The target is a mobilization protein from an unclassified Bradyrhizobium, possibly just one domain of it: MDTTETKPKRIKRTPEQRLTALAAETARVEAEIQARDEREAKVVGAVVIRWAYDSPANAKQLVSIIDNDGLPDVDLRRVTDLLGRLHIFSMRQDPVPPTETEHS

The starting design is a 72-residue minibinder: MSRSKRAAIRAIVRIRRRQMRRFRRRIREIRRRGRGGDDDADDEIRRYRRVIASLDRYLRRLARRVLRRSSS

Backbone model:
Amino acid sequence: MDTTETKPKRIKRTPEQRLTALAAETARVEAEIQARDEREAKVVGAVVIRWAYDSPANAKQLVSIIDNDGLPDVDLRRVTDLLGRLHIFSMRQDPVPPTETEHS
Amino acid sequence: MSRSKRAAIRAIVRIRRRQMRRFRRRIREIRRRGRGGDDDADDEIRRYRRVIASLDRYLRRLARRVLRRSSS
Repeated sequence: MDTTETKPKRIKRTPEQRLTALAAETARVEAEIQARDEREAKVVGAVVIRWAYDSPANAKQLVSIIDNDGLPDVDLRRVTDLLGRLHIFSMRQDPVPPTETEHS
Repeated sequence: MSRSKRAAIRAIVRIRRRQMRRFRRRIREIRRRGRGGDDDADDEIRRYRRVIASLDRYLRRLARRVLRRSSS
């Protein structure tokens, strides 16, 4: 039982008011977590995309990975342009760089 | 058809249209520089056509998958 004896506001919160405040705090924390996750995803995404442009084979592999993920329509809409660009790059027949460039 | 599905299809169609415009513009530039009879220019145009045809097949496949998902 964590009944605090500090004098709360003179207006005692109803159970409904407490639920609303908890929901607001929960939403704020969830937004902070989401923002962190989005920053991390942006960094990792940039690394993966750079890797995809290291060679046509890598680009083809990334297109396949995204296709097999089964993205919902909202997310698919957001990456359709990227998928097109990767597909185009994957069709290039430029010579493969020397062995010091990794392939996957 | 849902709003998100419709938006995804519109995005696919928009990408096809944009790439077709770039394709036509690039071919015109290649022909202008090649001045007819340039084998290198003809080869480049064939490569562009092959890429666009492949992209068109890919985008059509993607659209079919979007349309099919609502039935599962």

The site is a mostly helical stretch of the target running from about Val63 to Met91. The binder's first helix lies along the target's Arg77, Thr80, Asp81 and Ile88, and its second covers Val63, Asp67, Leu76, Leu83, His87, Ile88 and Met91. Every structure and outcome here is a computed prediction, with no experiment behind it. Each mutant is built on and compared with the baseline, the leading design at that point.

## Positions 4, 62 and 69

What does Ser4Met+Leu62Gln+Arg69Ile do to the starting design? Leu62 rests against the target's Leu76, while Ser4 grazes its Asp73 and Val74, and Arg69 its Gly70 and Leu71.

Predicted binding is greatly reduced, and the model cannot place the binder reliably. Losing the nonpolar contact with Leu76 may matter, but any of the substitutions could be responsible.

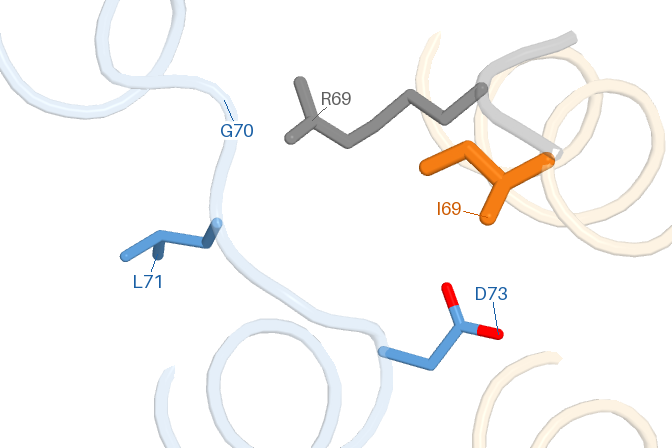
Arg69Ile near the target's Gly70, Leu71 and Asp73, with the old side chain gray, the new one orange and target residues blue. Throughout, dashed lines are the polar contacts of just the one model drawn; only those that persist from model to model count as bonds in the text.

## Positions 15 and 51

How does Ile15Thr+Val51Gln fare? Ile15 lies against the target's Thr80 and Asp81, and Val51 against its Ile88.

This mutant is a better predicted binder and becomes the baseline. Thr15 keeps both neighbors and adds a hydrogen bond to the Asp81 backbone, while Gln51 reaches the target's Met91. A small hydroxyl-bearing residue plausibly suits the polar patch better than isoleucine, though either substitution could supply the gain.

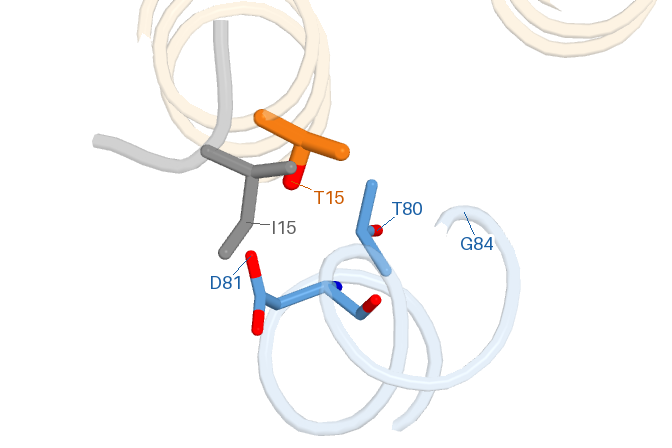
Ile15Thr beside the target's Thr80, Asp81 and Gly84.

## Positions 7, 8 and 71

What comes of Ala7Arg+Ala8Leu+Ser71Asp? Ala7 brushes the target's Arg77, Ala8 meets its Asp73, and the binder's Ser71 has no lasting partner.

Predicted binding is essentially unchanged, so the baseline stays. Leu8 spreads over the target's Asp73, Leu76 and Arg77, and Ser4 gains a hydrogen bond to Asp73. However, Arg7 brings positive charge close to Arg77, Thr15 loses its Thr80 contact and its hydrogen bond, and Leu62 leaves Leu76. Asp71 stays clear of the target. Gains and losses may cancel.

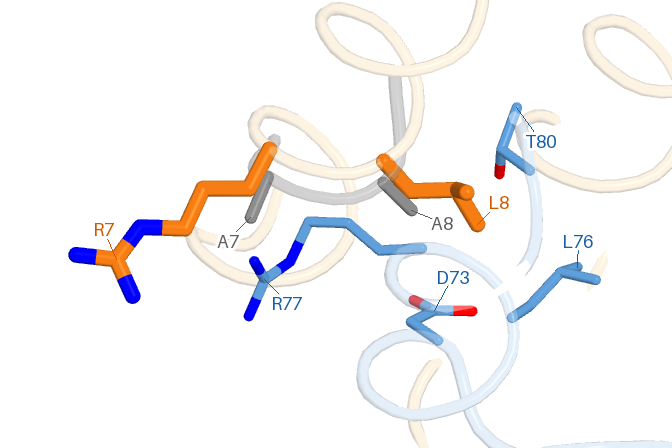
Ala8Leu and Ala7Arg with the target's Asp73, Leu76, Arg77 and Thr80.

## Positions 23 and 70

What is the effect of Phe23Leu+Ser70Pro? Phe23 leans on the target's Ile88, and the binder's Ser70, late in the second helix, makes no regular contact.

The mutant underperforms badly in silico, with no dependable bound arrangement. Proline may disturb the helix next to Arg69, which in this baseline bonds to the target, but this pair alone cannot establish the cause.

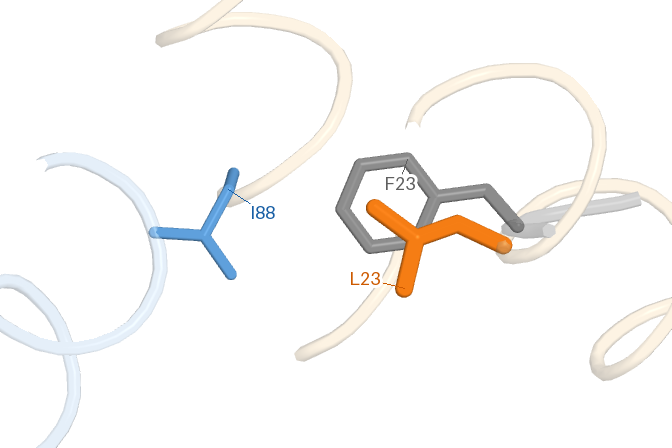
Phe23Leu by the target's Ile88, with the mutant overlaid on the baseline's pose.

## Positions 23, 65 and 69

Where does Phe23Tyr+Arg65Lys+Arg69Asp lead? Phe23 touches the target's Ile88, and Arg65 hydrogen-bonds to its Asp67 backbone. Arg69 hydrogen-bonds to the target's Leu71 backbone and forms a salt bridge with its Asp73.

By the model, this mutant is far less likely to bind, and its placement is uncertain. Putting a negative charge opposite Asp73 is a plausible cause, though the other substitutions may contribute.

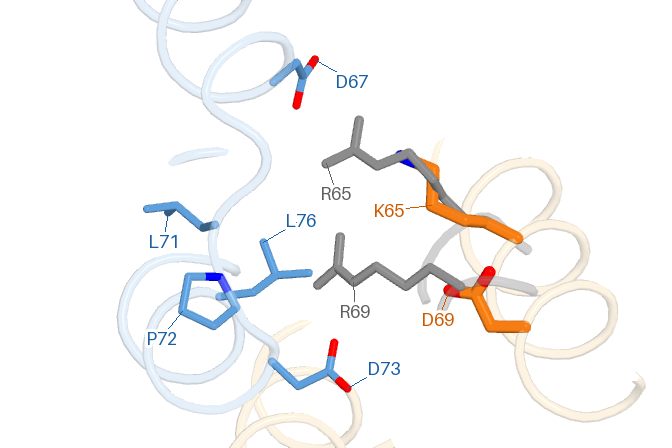
Arg69Asp and Arg65Lys overlaid on the baseline's pose, near the target's Asp67, Leu71 and Asp73.

## Positions 58 and 72

What happens with Tyr58Phe+Ser72Ala? Tyr58 nestles among the target's Val63, Asp67, Leu83 and His87 and hydrogen-bonds to Asp67. Ser72, the binder's last residue, has no stable contact.

Predicted binding falls sharply, and no convincing complex emerges. Phenylalanine keeps the ring but lacks the hydroxyl, so the lost bond to Asp67 is the likeliest explanation.

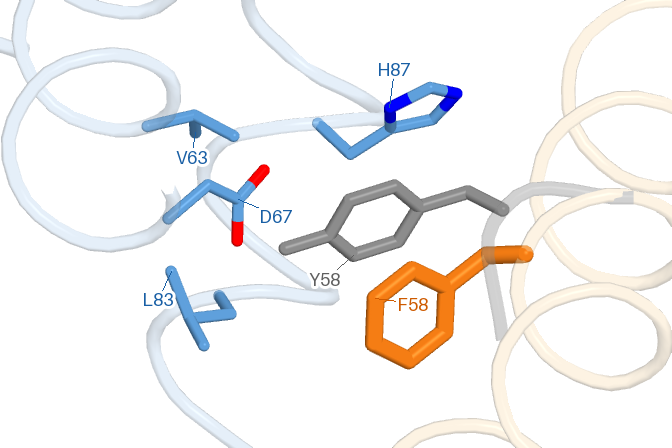
Tyr58Phe overlaid on the baseline's pose, among the target's Val63, Asp67, Leu83 and His87.

## Positions 55 and 69

How does the model judge Leu55Gln+Arg69Phe? Leu55 covers the target's Gly84, His87 and Ile88, and Arg69 holds its Leu71 backbone and Asp73.

This is a much poorer predicted binder, without a trustworthy pose. Glutamine brings a polar group to a largely nonpolar patch, and phenylalanine can form neither of arginine's bonds. Either could account for the drop.

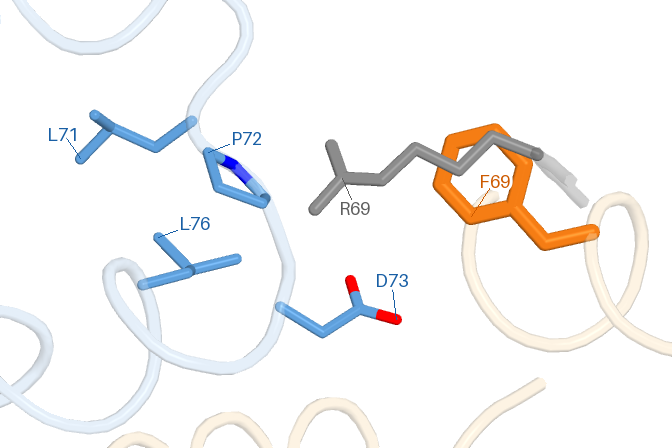
Arg69Phe overlaid on the baseline's pose, near the target's Leu71, Asp73 and Leu76.

## Positions 15, 54 and 66

What follows from Thr15Lys+Ser54Trp+Val66Lys? Thr15 sits against the target's Thr80 and Asp81, bonding to the latter's backbone. Ser54 hydrogen-bonds to the target's His87 and touches its Met91, while Val66 skims its Asp73 and Leu76.

In silico the mutant underperforms heavily and finds no clear seat. All the replacements are larger, so crowding is possible, especially with tryptophan in a serine's place.

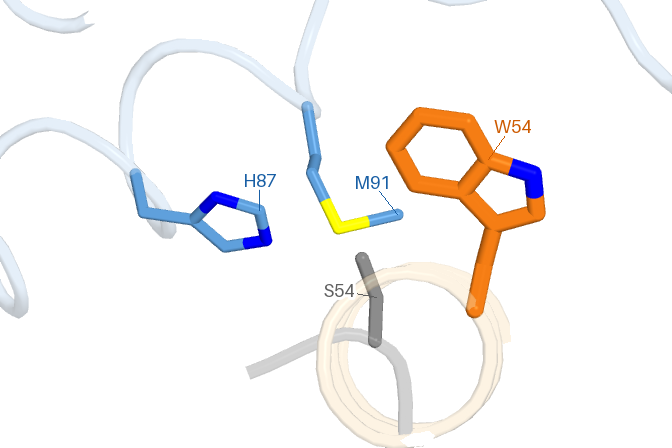
Ser54Trp overlaid on the baseline's pose, beside the target's His87 and Met91.

## Positions 12 and 18

What does Ile12Phe+Arg18Tyr change? Ile12 contacts the target's Thr80, and Arg18 forms a salt bridge with its Asp81.

Predicted binding is much reduced. Phe12 reaches the target's Leu76 as well as Thr80, but Tyr18 finds no consistent partner. Ala8 also parts from Asp73, Leu62 from Leu76, and Thr15 loses its hydrogen bond. The missing salt bridge, or a shift forced by the bulkier ring at 12, probably outweighs the added contact.

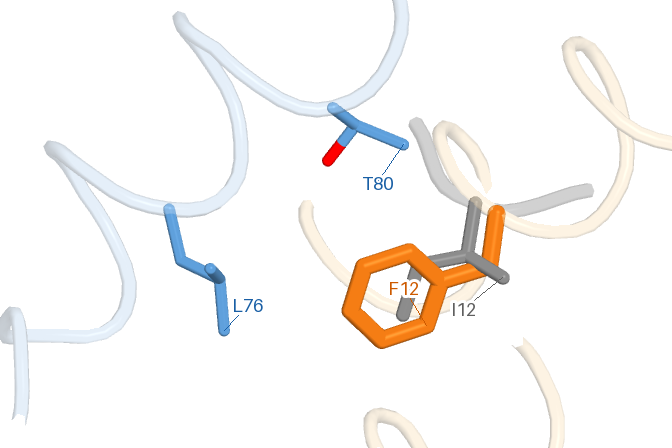
Ile12Phe against the target's Leu76 and Thr80.

## Positions 4, 54 and 69

How does Ser4Ile+Ser54His+Arg69Tyr compare? Ser4 lightly touches the target's Asp73 and Val74, Ser54 engages its His87 and Met91, and Arg69 its Leu71 and Asp73.

The model rates binding far less likely and settles on no firm complex. Position 54 again grows and position 69 again loses its positive charge, both reasonable suspects that cannot be separated here.

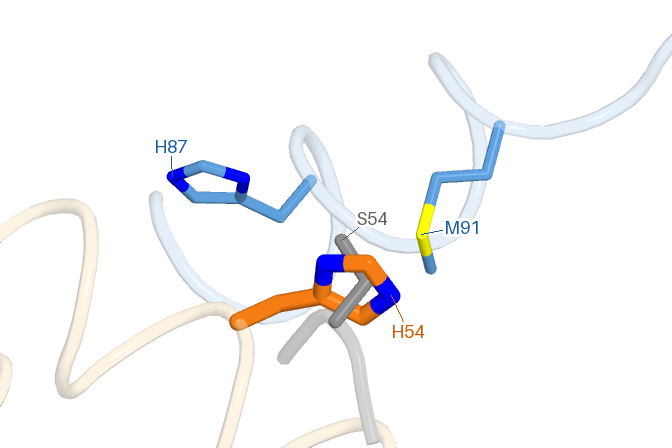
Ser54His next to the target's His87 and Met91.

## Positions 7, 8 and 23

What about Ala7Arg+Ala8Leu+Phe23Leu, which recombines substitutions seen earlier? Ala7 is just within reach of the target's Arg77, Ala8 touches its Asp73, and Phe23 its Ile88.

Predicted binding is improved, and this mutant becomes the baseline. Leu8 again covers Asp73, Leu76 and Arg77, Ser4 bonds to Asp73, and Arg7 sits near the like-charged Arg77. Leu23 keeps the Ile88 contact, and Gln19 gains hydrogen bonds to the side chain and backbone of the target's Asp81. Thr15 loses its hydrogen bond, and Leu62 leaves Leu76.

The smaller Leu23 may let the first helix settle so that Gln19 can bond. Still, the earlier Arg7 and Leu8 mutant also carried Ser71Asp, so Leu23 cannot take sole credit.

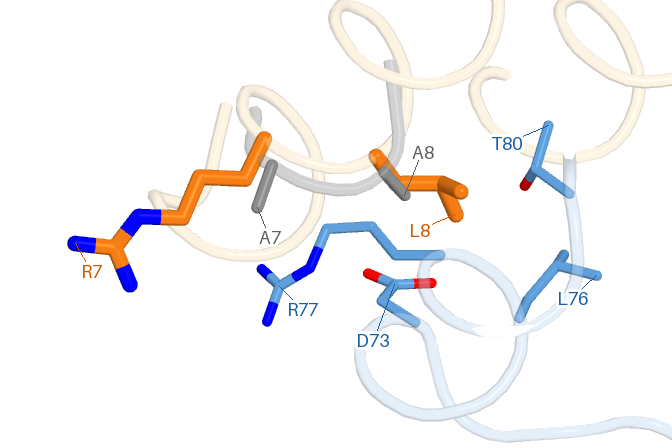
Ala8Leu and Ala7Arg facing the target's Asp73, Leu76, Arg77 and Thr80.

## Positions 12, 51 and 58

What does Ile12Asn+Gln51Trp+Tyr58Leu do to this baseline? Ile12 meets the target's Thr80, and Gln51 now meets its Ile88. Tyr58 lies among the target's Val63, Asp67, Leu83 and His87, bonded to Asp67.

The result is a far poorer predicted binder whose position is unresolved. Leucine offers neither ring nor hydroxyl at 58, although polarity at 12 or bulk at 51 could also hurt.

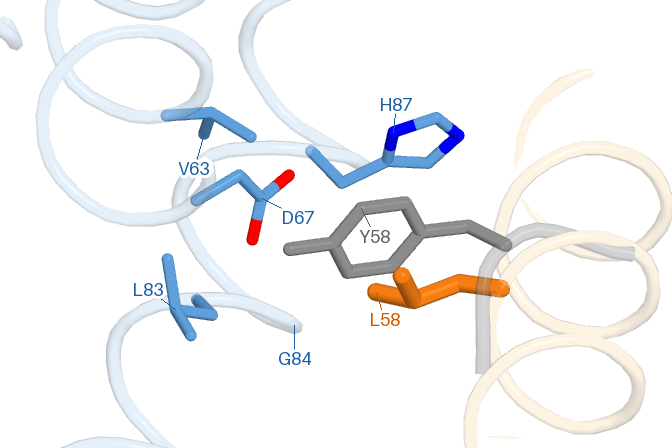
Tyr58Leu overlaid on the baseline's pose, among the target's Val63, Asp67, Leu83 and His87.

## Positions 43 and 70

How does Asp43Arg+Ser70Pro turn out? Both positions are in the binder's second helix, and neither touches the target consistently.

The mutant underperforms in silico, plainly though not drastically. The new residues also stay off the target, so contacts do not explain the loss. Proline or the charge reversal might unsettle the binder's own fold.

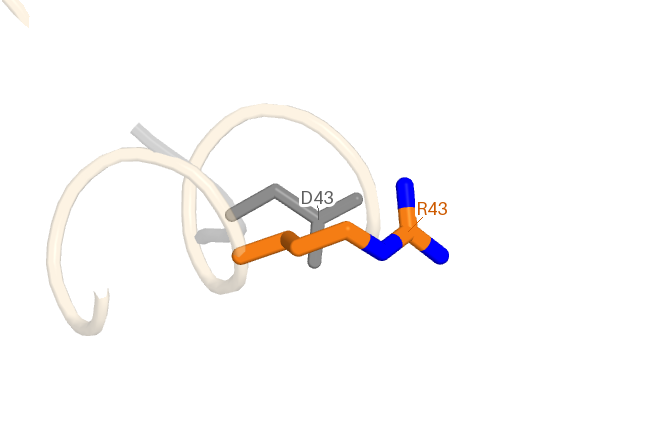
Asp43Arg, with no target residue near enough to be drawn.

## Positions 4, 28 and 58

What results from Ser4Ala+Arg28Ala+Tyr58Phe? Ser4 hydrogen-bonds to the target's Asp73, Tyr58 does so to its Asp67 while sitting among Val63, Leu83 and His87, and Arg28 has no regular partner.

Predicted binding drops steeply, leaving no credible pose. Phe58 has now fared poorly with different companions, which strengthens the case for the tyrosine hydroxyl, though Ser4's bond is also removed here.

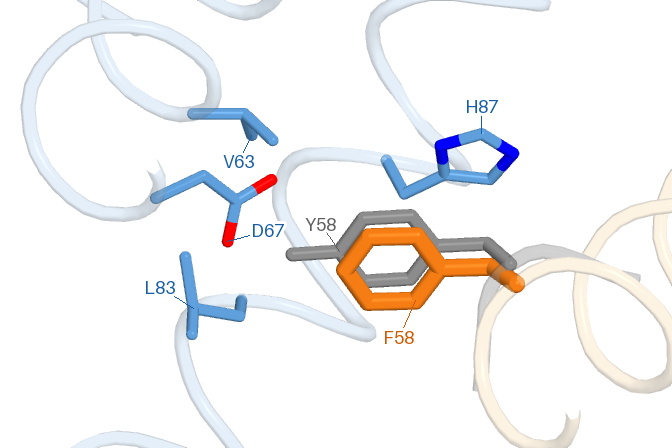
Tyr58Phe near the target's Val63, Asp67, Leu83 and His87, overlaid on the baseline's pose.

## Positions 12 and 58

What is the outcome of Ile12Ala+Tyr58Arg? Ile12 rests on the target's Thr80, and Tyr58 spans its Val63, Asp67, Leu83 and His87.

This mutant is much less likely to bind, by the model, which cannot dock it with confidence. Arginine could in principle pair with Asp67, but probably fits poorly beside the nonpolar Val63 and Leu83. Alanine also offers Thr80 less surface.

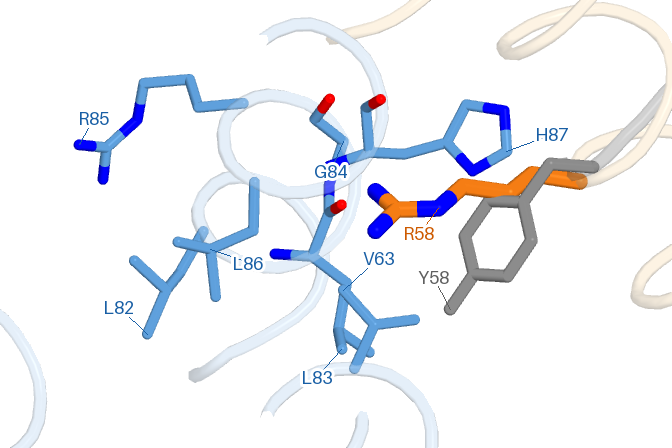
Tyr58Arg overlaid on the baseline's pose, near the target's Val63, Leu83 and His87.

## Positions 11, 18 and 55

How does Ala11Leu+Arg18Asn+Leu55Asp perform? Ala11 touches the target's Arg77, Arg18 pairs with its Asp81, and Leu55 lies over its Gly84 and Ile88.

It underperforms by a wide margin in silico, and no reliable complex forms. Asparagine cannot keep the salt bridge, and aspartate would press a charge against a nonpolar surface. Both are likely costs, and Leu11 may add another.

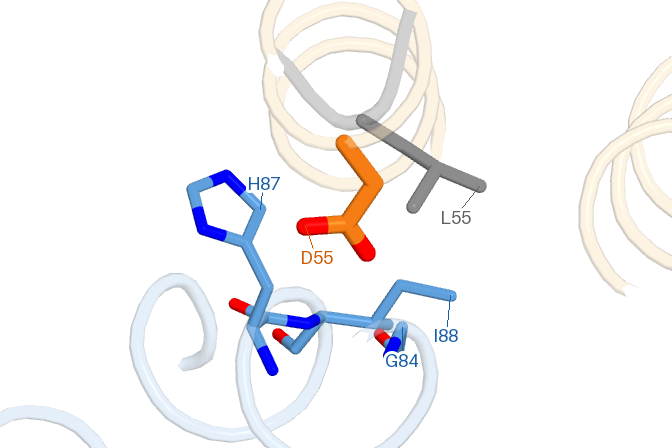
Leu55Asp overlaid on the baseline's pose, by the target's Gly84, His87 and Ile88.

## Positions 11 and 19

What does Ala11Leu+Gln19Glu bring? Ala11 adjoins the target's Arg77. Gln19 hydrogen-bonds to the target's Asp81 side chain and its Asp81 and Arg85 backbone, and contacts Gly84 and Ile88.

Predicted binding is strongly reduced. Glu19 retains only the Ile88 contact. Leu11 adds Thr80 and Leu62 regains Leu76, but Ile12 and Thr15 come off Thr80, and Ser4 loses its bond to Asp73. Glutamate cannot donate hydrogen bonds as glutamine does and probably repels Asp81, while Leu11 may displace its neighbors.

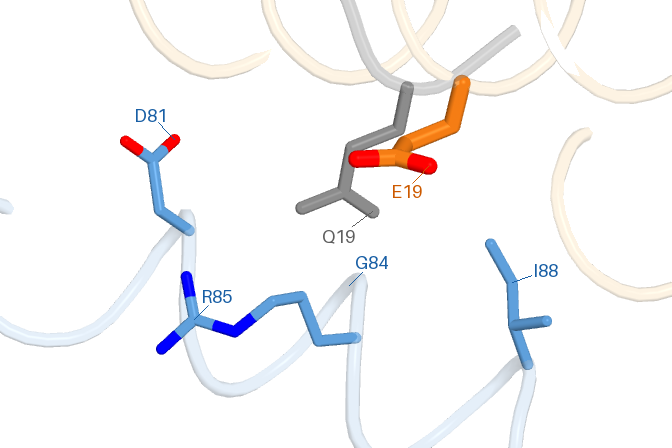
Gln19Glu with the target's Asp81, Gly84, Arg85 and Ile88.

## Positions 8, 26 and 36

Where does Leu8Val+Arg26Leu+Gly36Pro leave the design? Leu8 covers the target's Asp73, Leu76 and Arg77. Arg26 in the first helix and Gly36 in the loop have no lasting target contact.

The mutant is a much poorer predicted binder, with no well-defined placement. Valine has less reach and favors helices less than leucine. Yet alanine served at 8 in earlier baselines, so an effect on the fold, perhaps from proline in the loop, is also plausible.

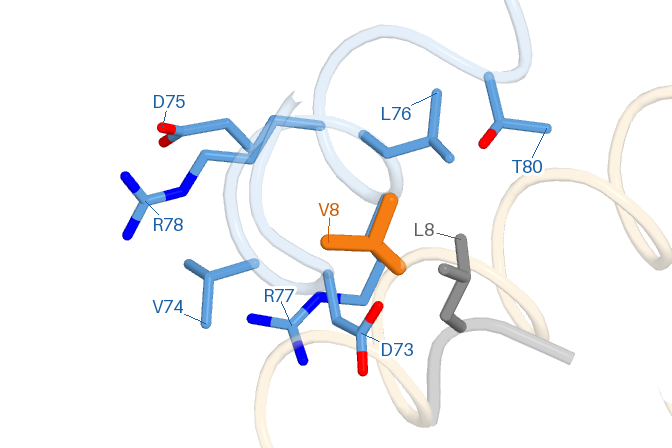
Leu8Val overlaid on the baseline's pose, near the target's Asp73, Leu76 and Arg77.

## The resulting design

The best design overall carries Ala7Arg+Ala8Leu+Ile15Thr+Phe23Leu+Val51Gln. It far outperforms the start in silico, and its interface is modelled with confidence.

Its sequence is: MSRSKRRLIRAIVRTRRRQMRRLRRRIREIRRRGRGGDDDADDEIRRYRRQIASLDRYLRRLARRVLRRSSS

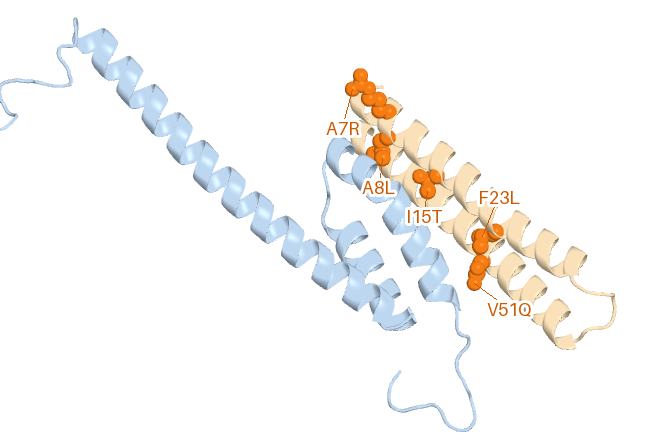
The final complex, with the target pale blue, the binder pale orange and side chains that differ from the start as orange spheres.

## What this target wants

The predictions favor a binder that meets the target's aspartates with positive charges and hydrogen-bond donors: Arg18 and Gln19 for Asp81, Tyr58 and Arg65 for Asp67, and Ser4 and Arg69 for Asp73. Tyrosine at 58 looks especially valuable, pairing a hydroxyl with a ring that lies against Val63, Leu83 and His87.

Between these anchors, the model prefers moderate nonpolar side chains: Leu8 over the target's Leu76 and Arg77, Ile12 on Thr80, and Leu23 and Leu55 around Ile88, where Gln51 also rests. Small residues appear to suit positions 11, 15 and 54, with Ser54 bonding to the target's His87.

The predictions argue against acidic residues facing the aspartates, polar residues at 55, large rings at 54, replacing Tyr58 or the salt-bridging arginines, and proline at 70 or in the loop. Because every mutant combines substitutions, these preferences are inferences from patterns across the mutants.